Q: What chemical problem does this site pose for a binder?

A: It mixes greasy and aromatic side chains with charged ones, across strands and loops. A binder has to cover the nonpolar parts without stranding polar groups that water would otherwise satisfy. The target is an (S)-ureidoglycine aminohydrolase cupin domain-containing protein from Pseudomonadota. All structures here are models, so every effect on binding is a prediction rather than a measurement.

Q: The target sequence is: MTIQKFADVTTAELPSLDLPGIDALMKDFATQGTSGAPITFGMFRMSSGEPLAYDYEFDEYKLVLEGEIDVKDESGTTTTFTTGDVIQFAKGDKVVFSSASTGLAFYVAQR

The starting binder, a nanobody numbered sequentially along its chain, is: QVQLQESGGGLVQAGGSLRLSCAASRSNFGGFRFNWYRQPPGMQRELVATIGAFGRTDYADSVKGRFTISRDRARNTVYLQMNSLKPEDTGVYYCNAYPNLYAVDEREDYWGQGTQVTVSS

Backbone model:
């Protein structure tokens, strides 16, 4: 059994990260692989509010499906990603997420 | 005054097992990475095991296959199961909570006071 469907992930209800002042929703939908090479996919929504900082412990790609997500790197440079854009994150990256409105992204991470 | 409280240390014979606990006193540690460090006698503190906000675990080479870090979110507690203990595992074990997911102005980590583990030959 090798093919599995995960239906309607782009419209699924996402739980809050429950961090004060930060409007961020996220859900991991599935993890496959063993402890040596796991891969997880999920959905992330960043909305306006306080920015969300994150210290990456793994490699990840995010694909923005709607809206806009801003990412500030350690140099202080902020880049805006919109529908169709892919964001590459590497283990060790320290980033700050924000949005002037709201942005939804699919992600795949090595975790 | 968020604090981390380690417990479960003690004296054990080589080959034995111990389970360390790190109880967190506040419920908003969900976005935190937790680490176990140890300080052997007369040596610097070294990282032993890590569990991230999303459950990723990593281990020092010296403990791989013998130690397991785990997290019980309902009890706000992180565990370190230590099996097949060796005299070189002796030291003070510290729990550390580091924010993985955080507000920009909350970049502070927290340390427990440590629990002694002594492995006799």

Each trial mutates the best binder so far, called the reference. How does R107P alter recognition of the target?

A: Predicted recognition worsens. The mutation swaps a flexible, positive side chain in the binder's CDR3 loop for a rigid ring. Neither this variant nor the starting design has a reliable pose, so contacts cannot explain the drop.

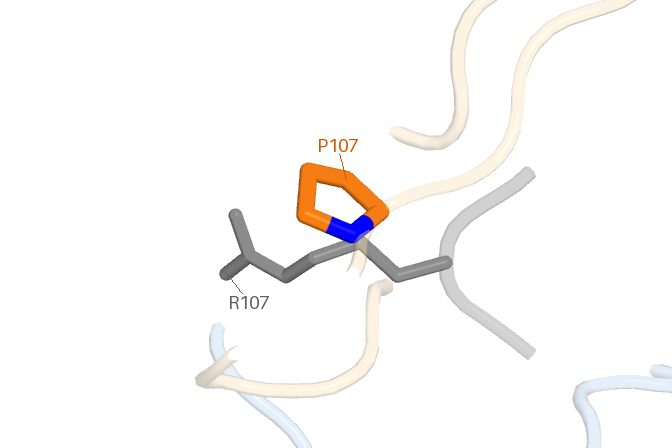
R107P, with the old binder laid onto the new pose and no target residue near enough to draw; close-ups show old side chains gray, new ones orange and target residues blue. Dashes in these pictures mark polar contacts in a single prediction; the description keeps to bonds found in a majority of the models.

Q: Does L101V+R107E give better affinity than the reference?

A: No, poorer predicted affinity. The pair shortens one CDR3 side chain and reverses the charge of another. Placement remains uncertain, and the two effects cannot be separated.

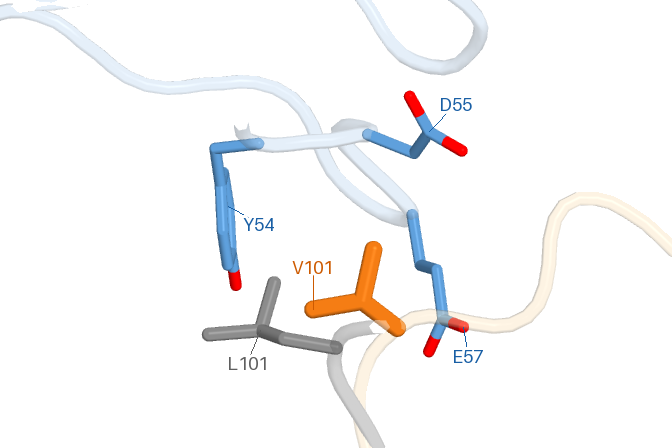
L101V near target Tyr54, Asp55 and Glu57, with the old binder laid onto the new pose.

Q: Does L101I make the binder stick better?

A: No, modelled binding stays roughly where it was. A pose does emerge, with the binder's Ile101 against target Leu52 and Tyr54, plausible partners for a hydrocarbon side chain. That brings no clear advantage, and the starting design remains the reference.

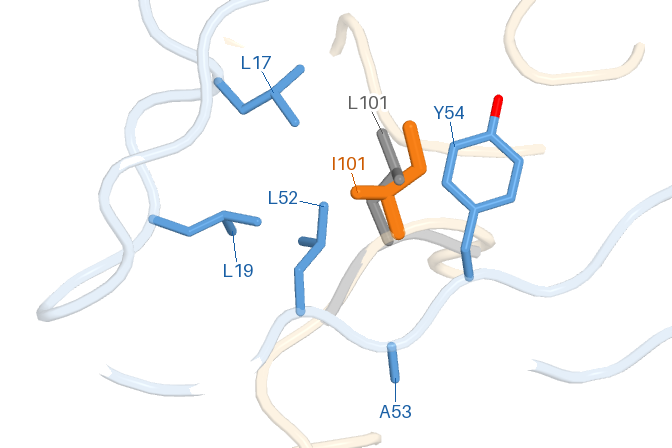
L101I with target Leu17, Leu19, Leu52, Ala53 and Tyr54.

Q: Verdict on P99H?

A: Detrimental, by prediction. Losing proline could loosen CDR3, but that is conjecture without a dependable pose on either side.

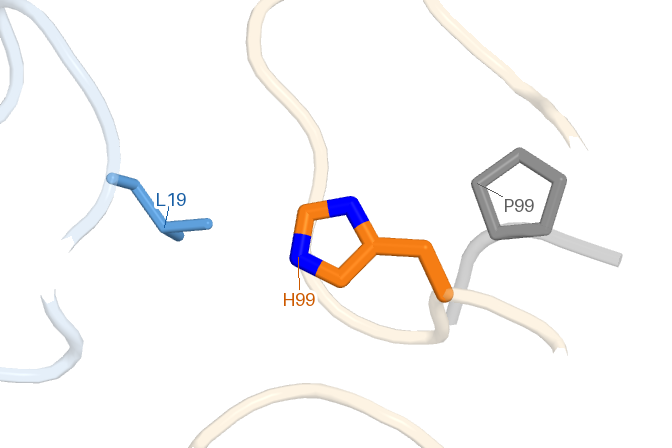
P99H beside target Leu19.

Q: Does Y102D+R107Y leave the target bound more firmly?

A: No, less firmly in the models. CDR3 gains an acid, loses a base and has an aromatic ring relocated. A more negative loop might suit this partly acidic site poorly, though no trustworthy contacts support that inference.

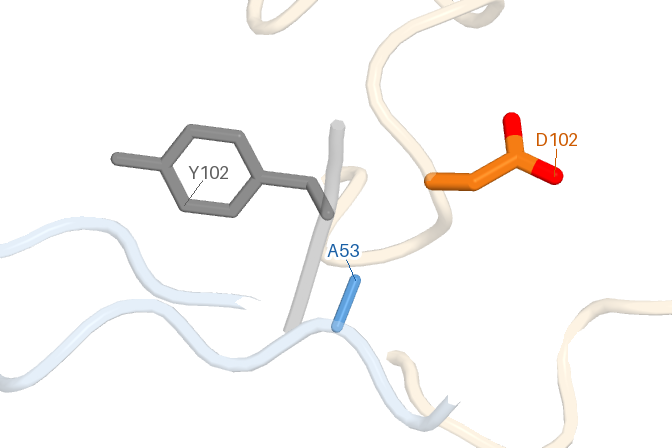
Y102D near target Ala53, with the old binder laid onto the new pose.

Q: What does Y98W+L101K do to recognition?

A: It is predicted to worsen. One CDR3 ring grows and a nearby leucine gives way to a positive charge. The binder still finds no settled position, and neither mutation can be singled out.

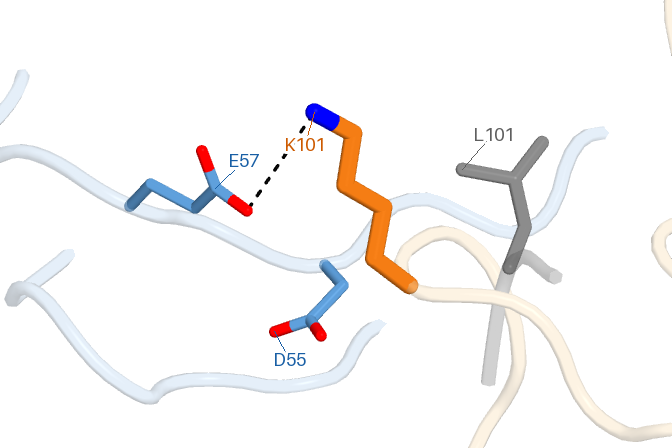
L101K near target Asp55 and Glu57, with the old binder laid onto the new pose.

Q: Is affinity any better with L101N+R107G?

A: No, computed affinity is poorer. CDR3 trades a greasy side chain for an amide and loses its arginine to a flexible glycine. The pose is too doubtful to reveal why this hurts, and the reference is still the starting design.

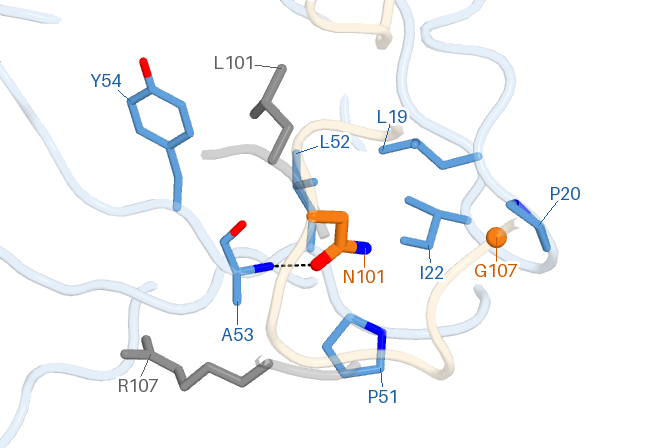
L101N+R107G, with target residues including Leu19, Leu52, Ala53 and Tyr54.

Q: Does N100V help the binder stick?

A: Yes, it improves predicted binding. With asparagine at this CDR3 position there is no reliable pose. The binder's Val100 makes a backbone-to-backbone hydrogen bond with target Asp55 and rests against Asp55 and Glu57. Valine favors an extended backbone, so it may help the loop line up along the target's strand while covering the carbon portions of those acids. This variant becomes the reference.

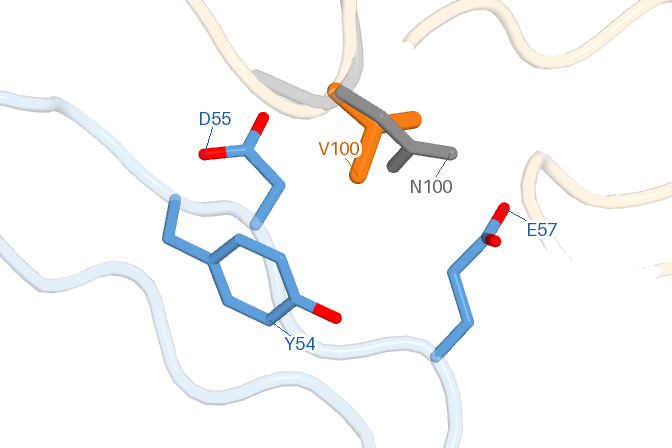
N100V with target Tyr54, Asp55 and Glu57.

Q: What is the verdict on F54L+D58L?

A: The prediction is detrimental. Both mutations lie in CDR2. In the reference, the binder's Phe54 nestles among target Met26, Tyr54, Phe58 and Arg111, while its Asp58 has no lasting contact. The variant loses the defined pose. Removal of the ring is the likelier cause, since leucine cannot offer the same flat face, but it is not tested alone.

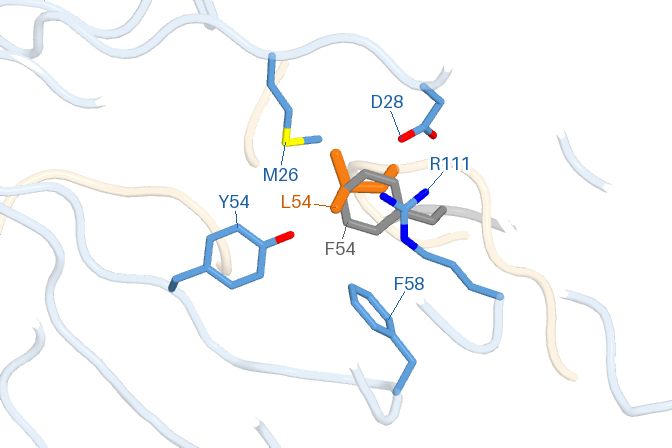
F54L with target Met26, Asp28, Tyr54, Phe58 and Arg111.

Q: Is the target held more firmly with Y98D+L101P?

A: No, far less firmly, the models suggest. In the reference, the binder's Tyr98 hydrogen-bonds to target Asp55 and its Leu101 leans on target Tyr54. The variant cannot be placed with confidence. Proline may distort the backbone right beside the bond made by the binder's Val100. The new aspartate could also be repelled by target Asp55, and the pair does not distinguish these explanations.

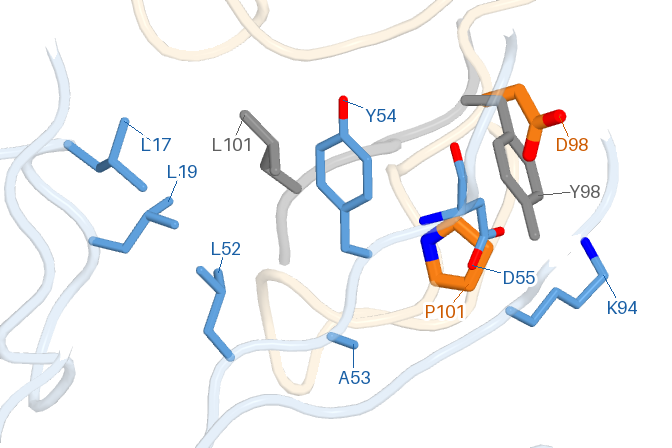
Y98D+L101P laid onto the earlier design's pose, with target residues including Tyr54, Asp55 and Lys94.

Q: How does R56W+L101S change recognition?

A: Predicted recognition is essentially unchanged. Binder position 56, in CDR2, has no persistent partner as either arginine or tryptophan. Its Ser101 touches target Tyr54 as leucine does, suggesting that this contact needs little bulk. The reference stays as it is.

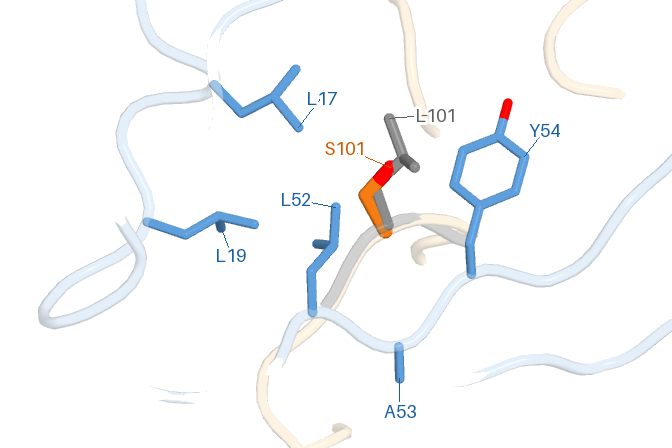
L101S with target Leu17, Leu19, Leu52, Ala53 and Tyr54.

Q: Does G52R+Y102F raise affinity above that of the reference?

A: No, expected affinity is about equal. In CDR2, the binder's Gly52 only grazes target Glu57, whereas Arg52 lies against it, though without a salt bridge. In CDR3, Phe102 keeps tyrosine's backbone hydrogen bond with target Ala53 and its packing on target Ala53 and Asp55, but loses the hydrogen bond to Asp55. Gain and loss may cancel, or both may be minor. Neither mutation is kept.

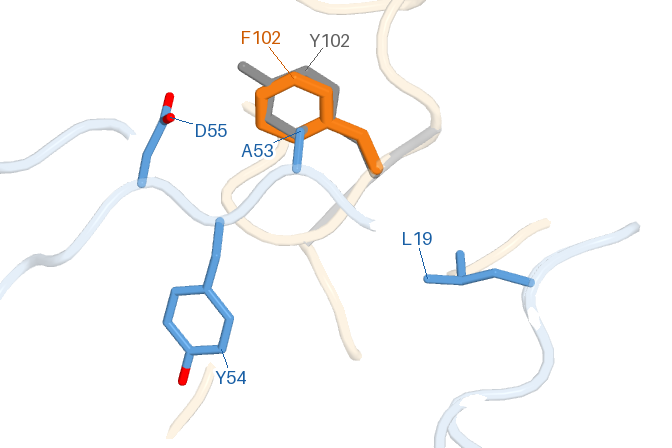
Y102F with target Leu19, Ala53, Tyr54 and Asp55.

Q: Does the binder stick better with Y98W+L101A?

A: Yes, modelled binding improves. The binder's Trp98 gives up tyrosine's hydrogen bond to target Asp55 and finds no stable replacement, while its Ala101 still meets target Tyr54. Elsewhere, binder Phe29 gains contact with target Leu17, and binder Phe54 loses contact with target Met26. The smaller alanine might let the loop settle differently, but the contacts do not clearly explain the gain or assign it to one mutation. Both enter the reference.

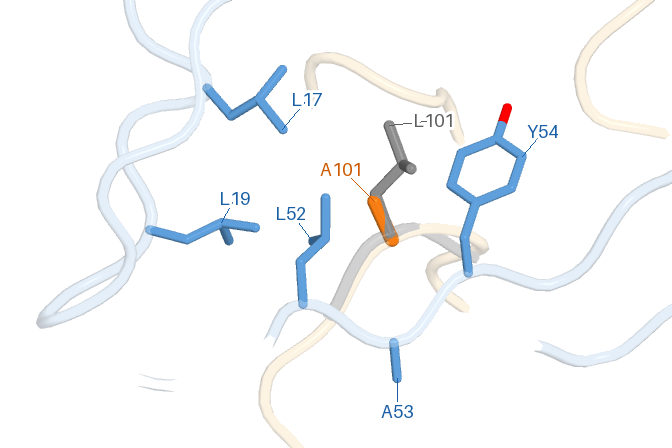
L101A with target Leu17, Leu19, Leu52, Ala53 and Tyr54.

Q: And the verdict on Y102R?

A: Beneficial, as computed. The binder's Arg102 preserves the backbone hydrogen bond and packing with target Ala53, and replaces tyrosine's hydrogen bond and packing at target Asp55 with a salt bridge. It also comes near the like-charged target Lys94. Meanwhile, binder Arg107 loses both its own bridge to Asp55 and its closeness to Lys94, and binder Arg56 leaves target Lys91. The inference is that position 102, anchored by its backbone, is the better place from which to pair with that acid. Y102R is carried forward.

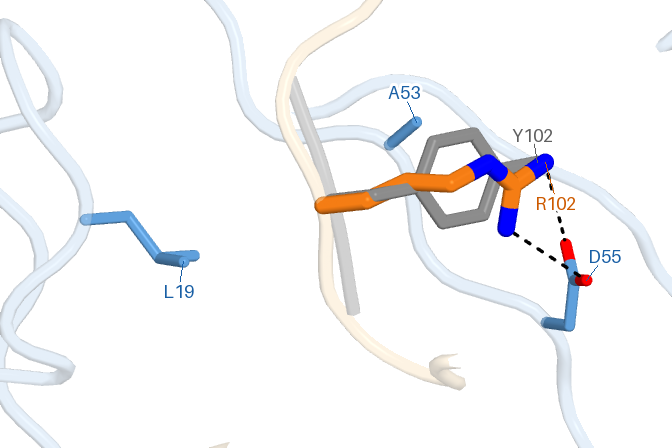
Y102R with target Leu19, Ala53 and Asp55.

Q: Does G31I+W98E give a firmer hold on the target?

A: Yes, a firmer one is predicted. In CDR1, the binder's Ile31 just brushes target Leu19, where glycine has no regular contact. Its Trp98 only skims target Asp55 and Lys94, and Glu98 has no steady partner. Binder Phe29 loses its contact with target Leu17, while binder Arg102 is no longer close to target Lys94. Relief of that repulsion may help, but the evidence is thin and neither mutation can take the credit alone. Both join the reference.

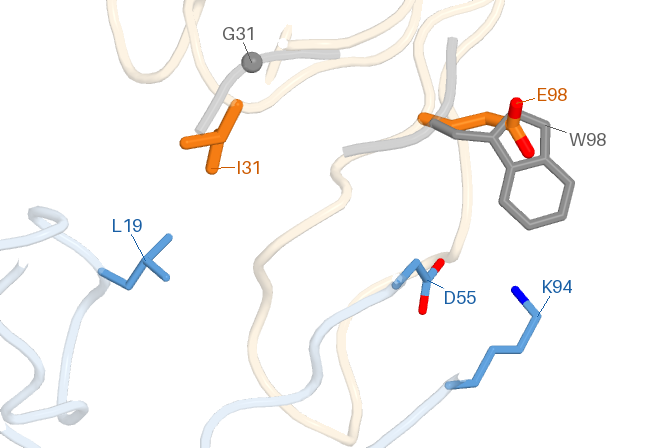
G31I+W98E with target Leu19, Asp55 and Lys94.

Q: How does V104E affect recognition?

A: It is about the same in the models. The binder's Val104, in CDR3, sits against target Pro51 and Val96. Glutamate keeps the Val96 contact, loses Pro51 and forms a salt bridge with target Lys72. This looks like an even exchange of nonpolar packing for charge pairing, and valine stays.

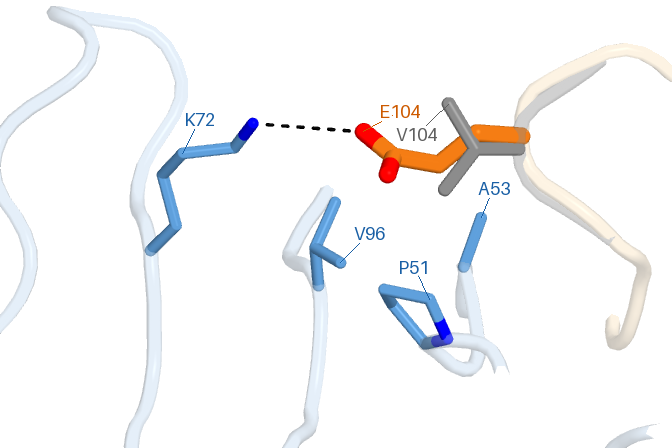
V104E with target Pro51, Ala53, Lys72 and Val96.

Q: Does G30S give better affinity?

A: No, about equal predicted affinity. Neither glycine nor serine at this CDR1 position engages the target consistently, so the added hydroxyl seems to have little to do. The reference is unchanged.

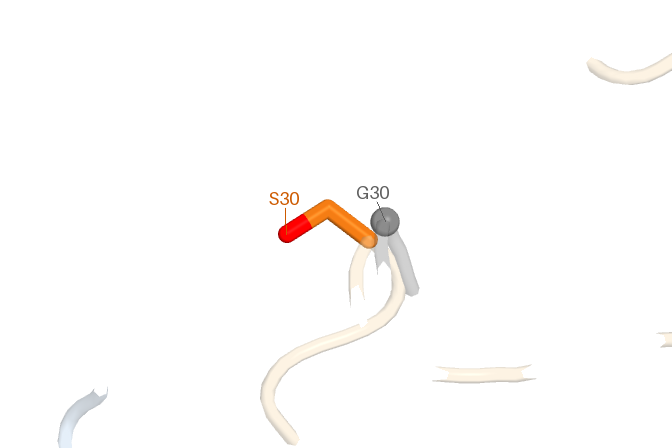
G30S, with no target residue close enough to be drawn.

Q: Does V100S make the binder stick better?

A: No, it makes computed binding worse. The binder's Ser100 keeps the backbone hydrogen bond with target Asp55 but loses valine's packing against target Glu57. Binder Arg33 gains packing on Glu57, apparently without making up the loss. Together with the starting asparagine, this suggests that the branched, nonpolar side chain matters beyond the backbone bond. Valine is retained.

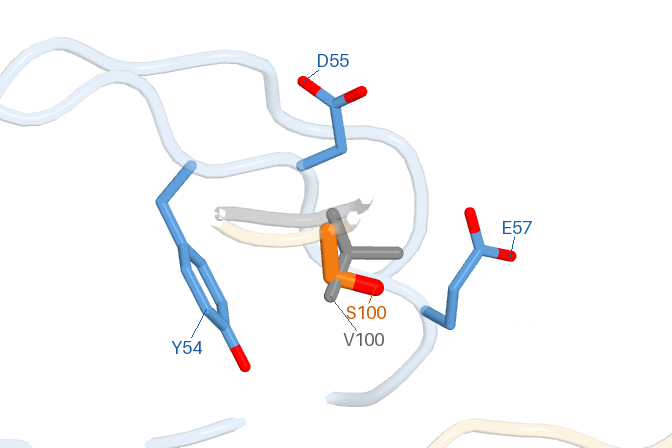
V100S with target Tyr54, Asp55 and Glu57.

Q: Which design comes out best overall?

A: The one carrying G31I+Y98E+N100V+L101A+Y102R, with position 98 reached by way of tryptophan. It is predicted to bind far better than the start, and its interface is modelled with confidence.

Its sequence is: QVQLQESGGGLVQAGGSLRLSCAASRSNFGIFRFNWYRQPPGMQRELVATIGAFGRTDYADSVKGRFTISRDRARNTVYLQMNSLKPEDTGVYYCNAEPVARAVDEREDYWGQGTQVTVSS

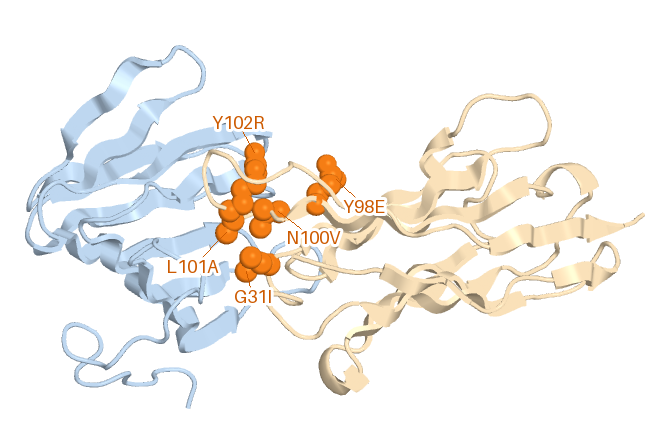
The whole final complex, with the target pale blue, the binder pale orange and side chains that differ from the start as orange spheres.

Q: What does this target want from a binder?

A: The predictions favor a CDR3 that runs along the target's strand, with backbone hydrogen bonds from binder position 100 to target Asp55 and from 102 to target Ala53. On the binder, position 100 does best with branched, nonpolar valine against target Glu57, and 102 with arginine paired to target Asp55. A small residue suffices at 101 against target Tyr54. Position 104 accepts either valine on target Pro51 and Val96 or glutamate reaching target Lys72.

Outside CDR3, the modelled interface rests on the binder's aromatic Phe54 against target Phe58 and Arg111. Target Glu57 is held by a salt bridge from binder Arg33 and a hydrogen bond from the backbone of binder Ala53, though neither of those positions is varied.

The predictions argue against small polar side chains at binder position 100. With less certainty, they also discourage replacing the binder's Pro99 with histidine or its Arg107 with proline, both judged without a reliable pose, and losing the ring at 54 or putting proline at 101, both tested only in pairs.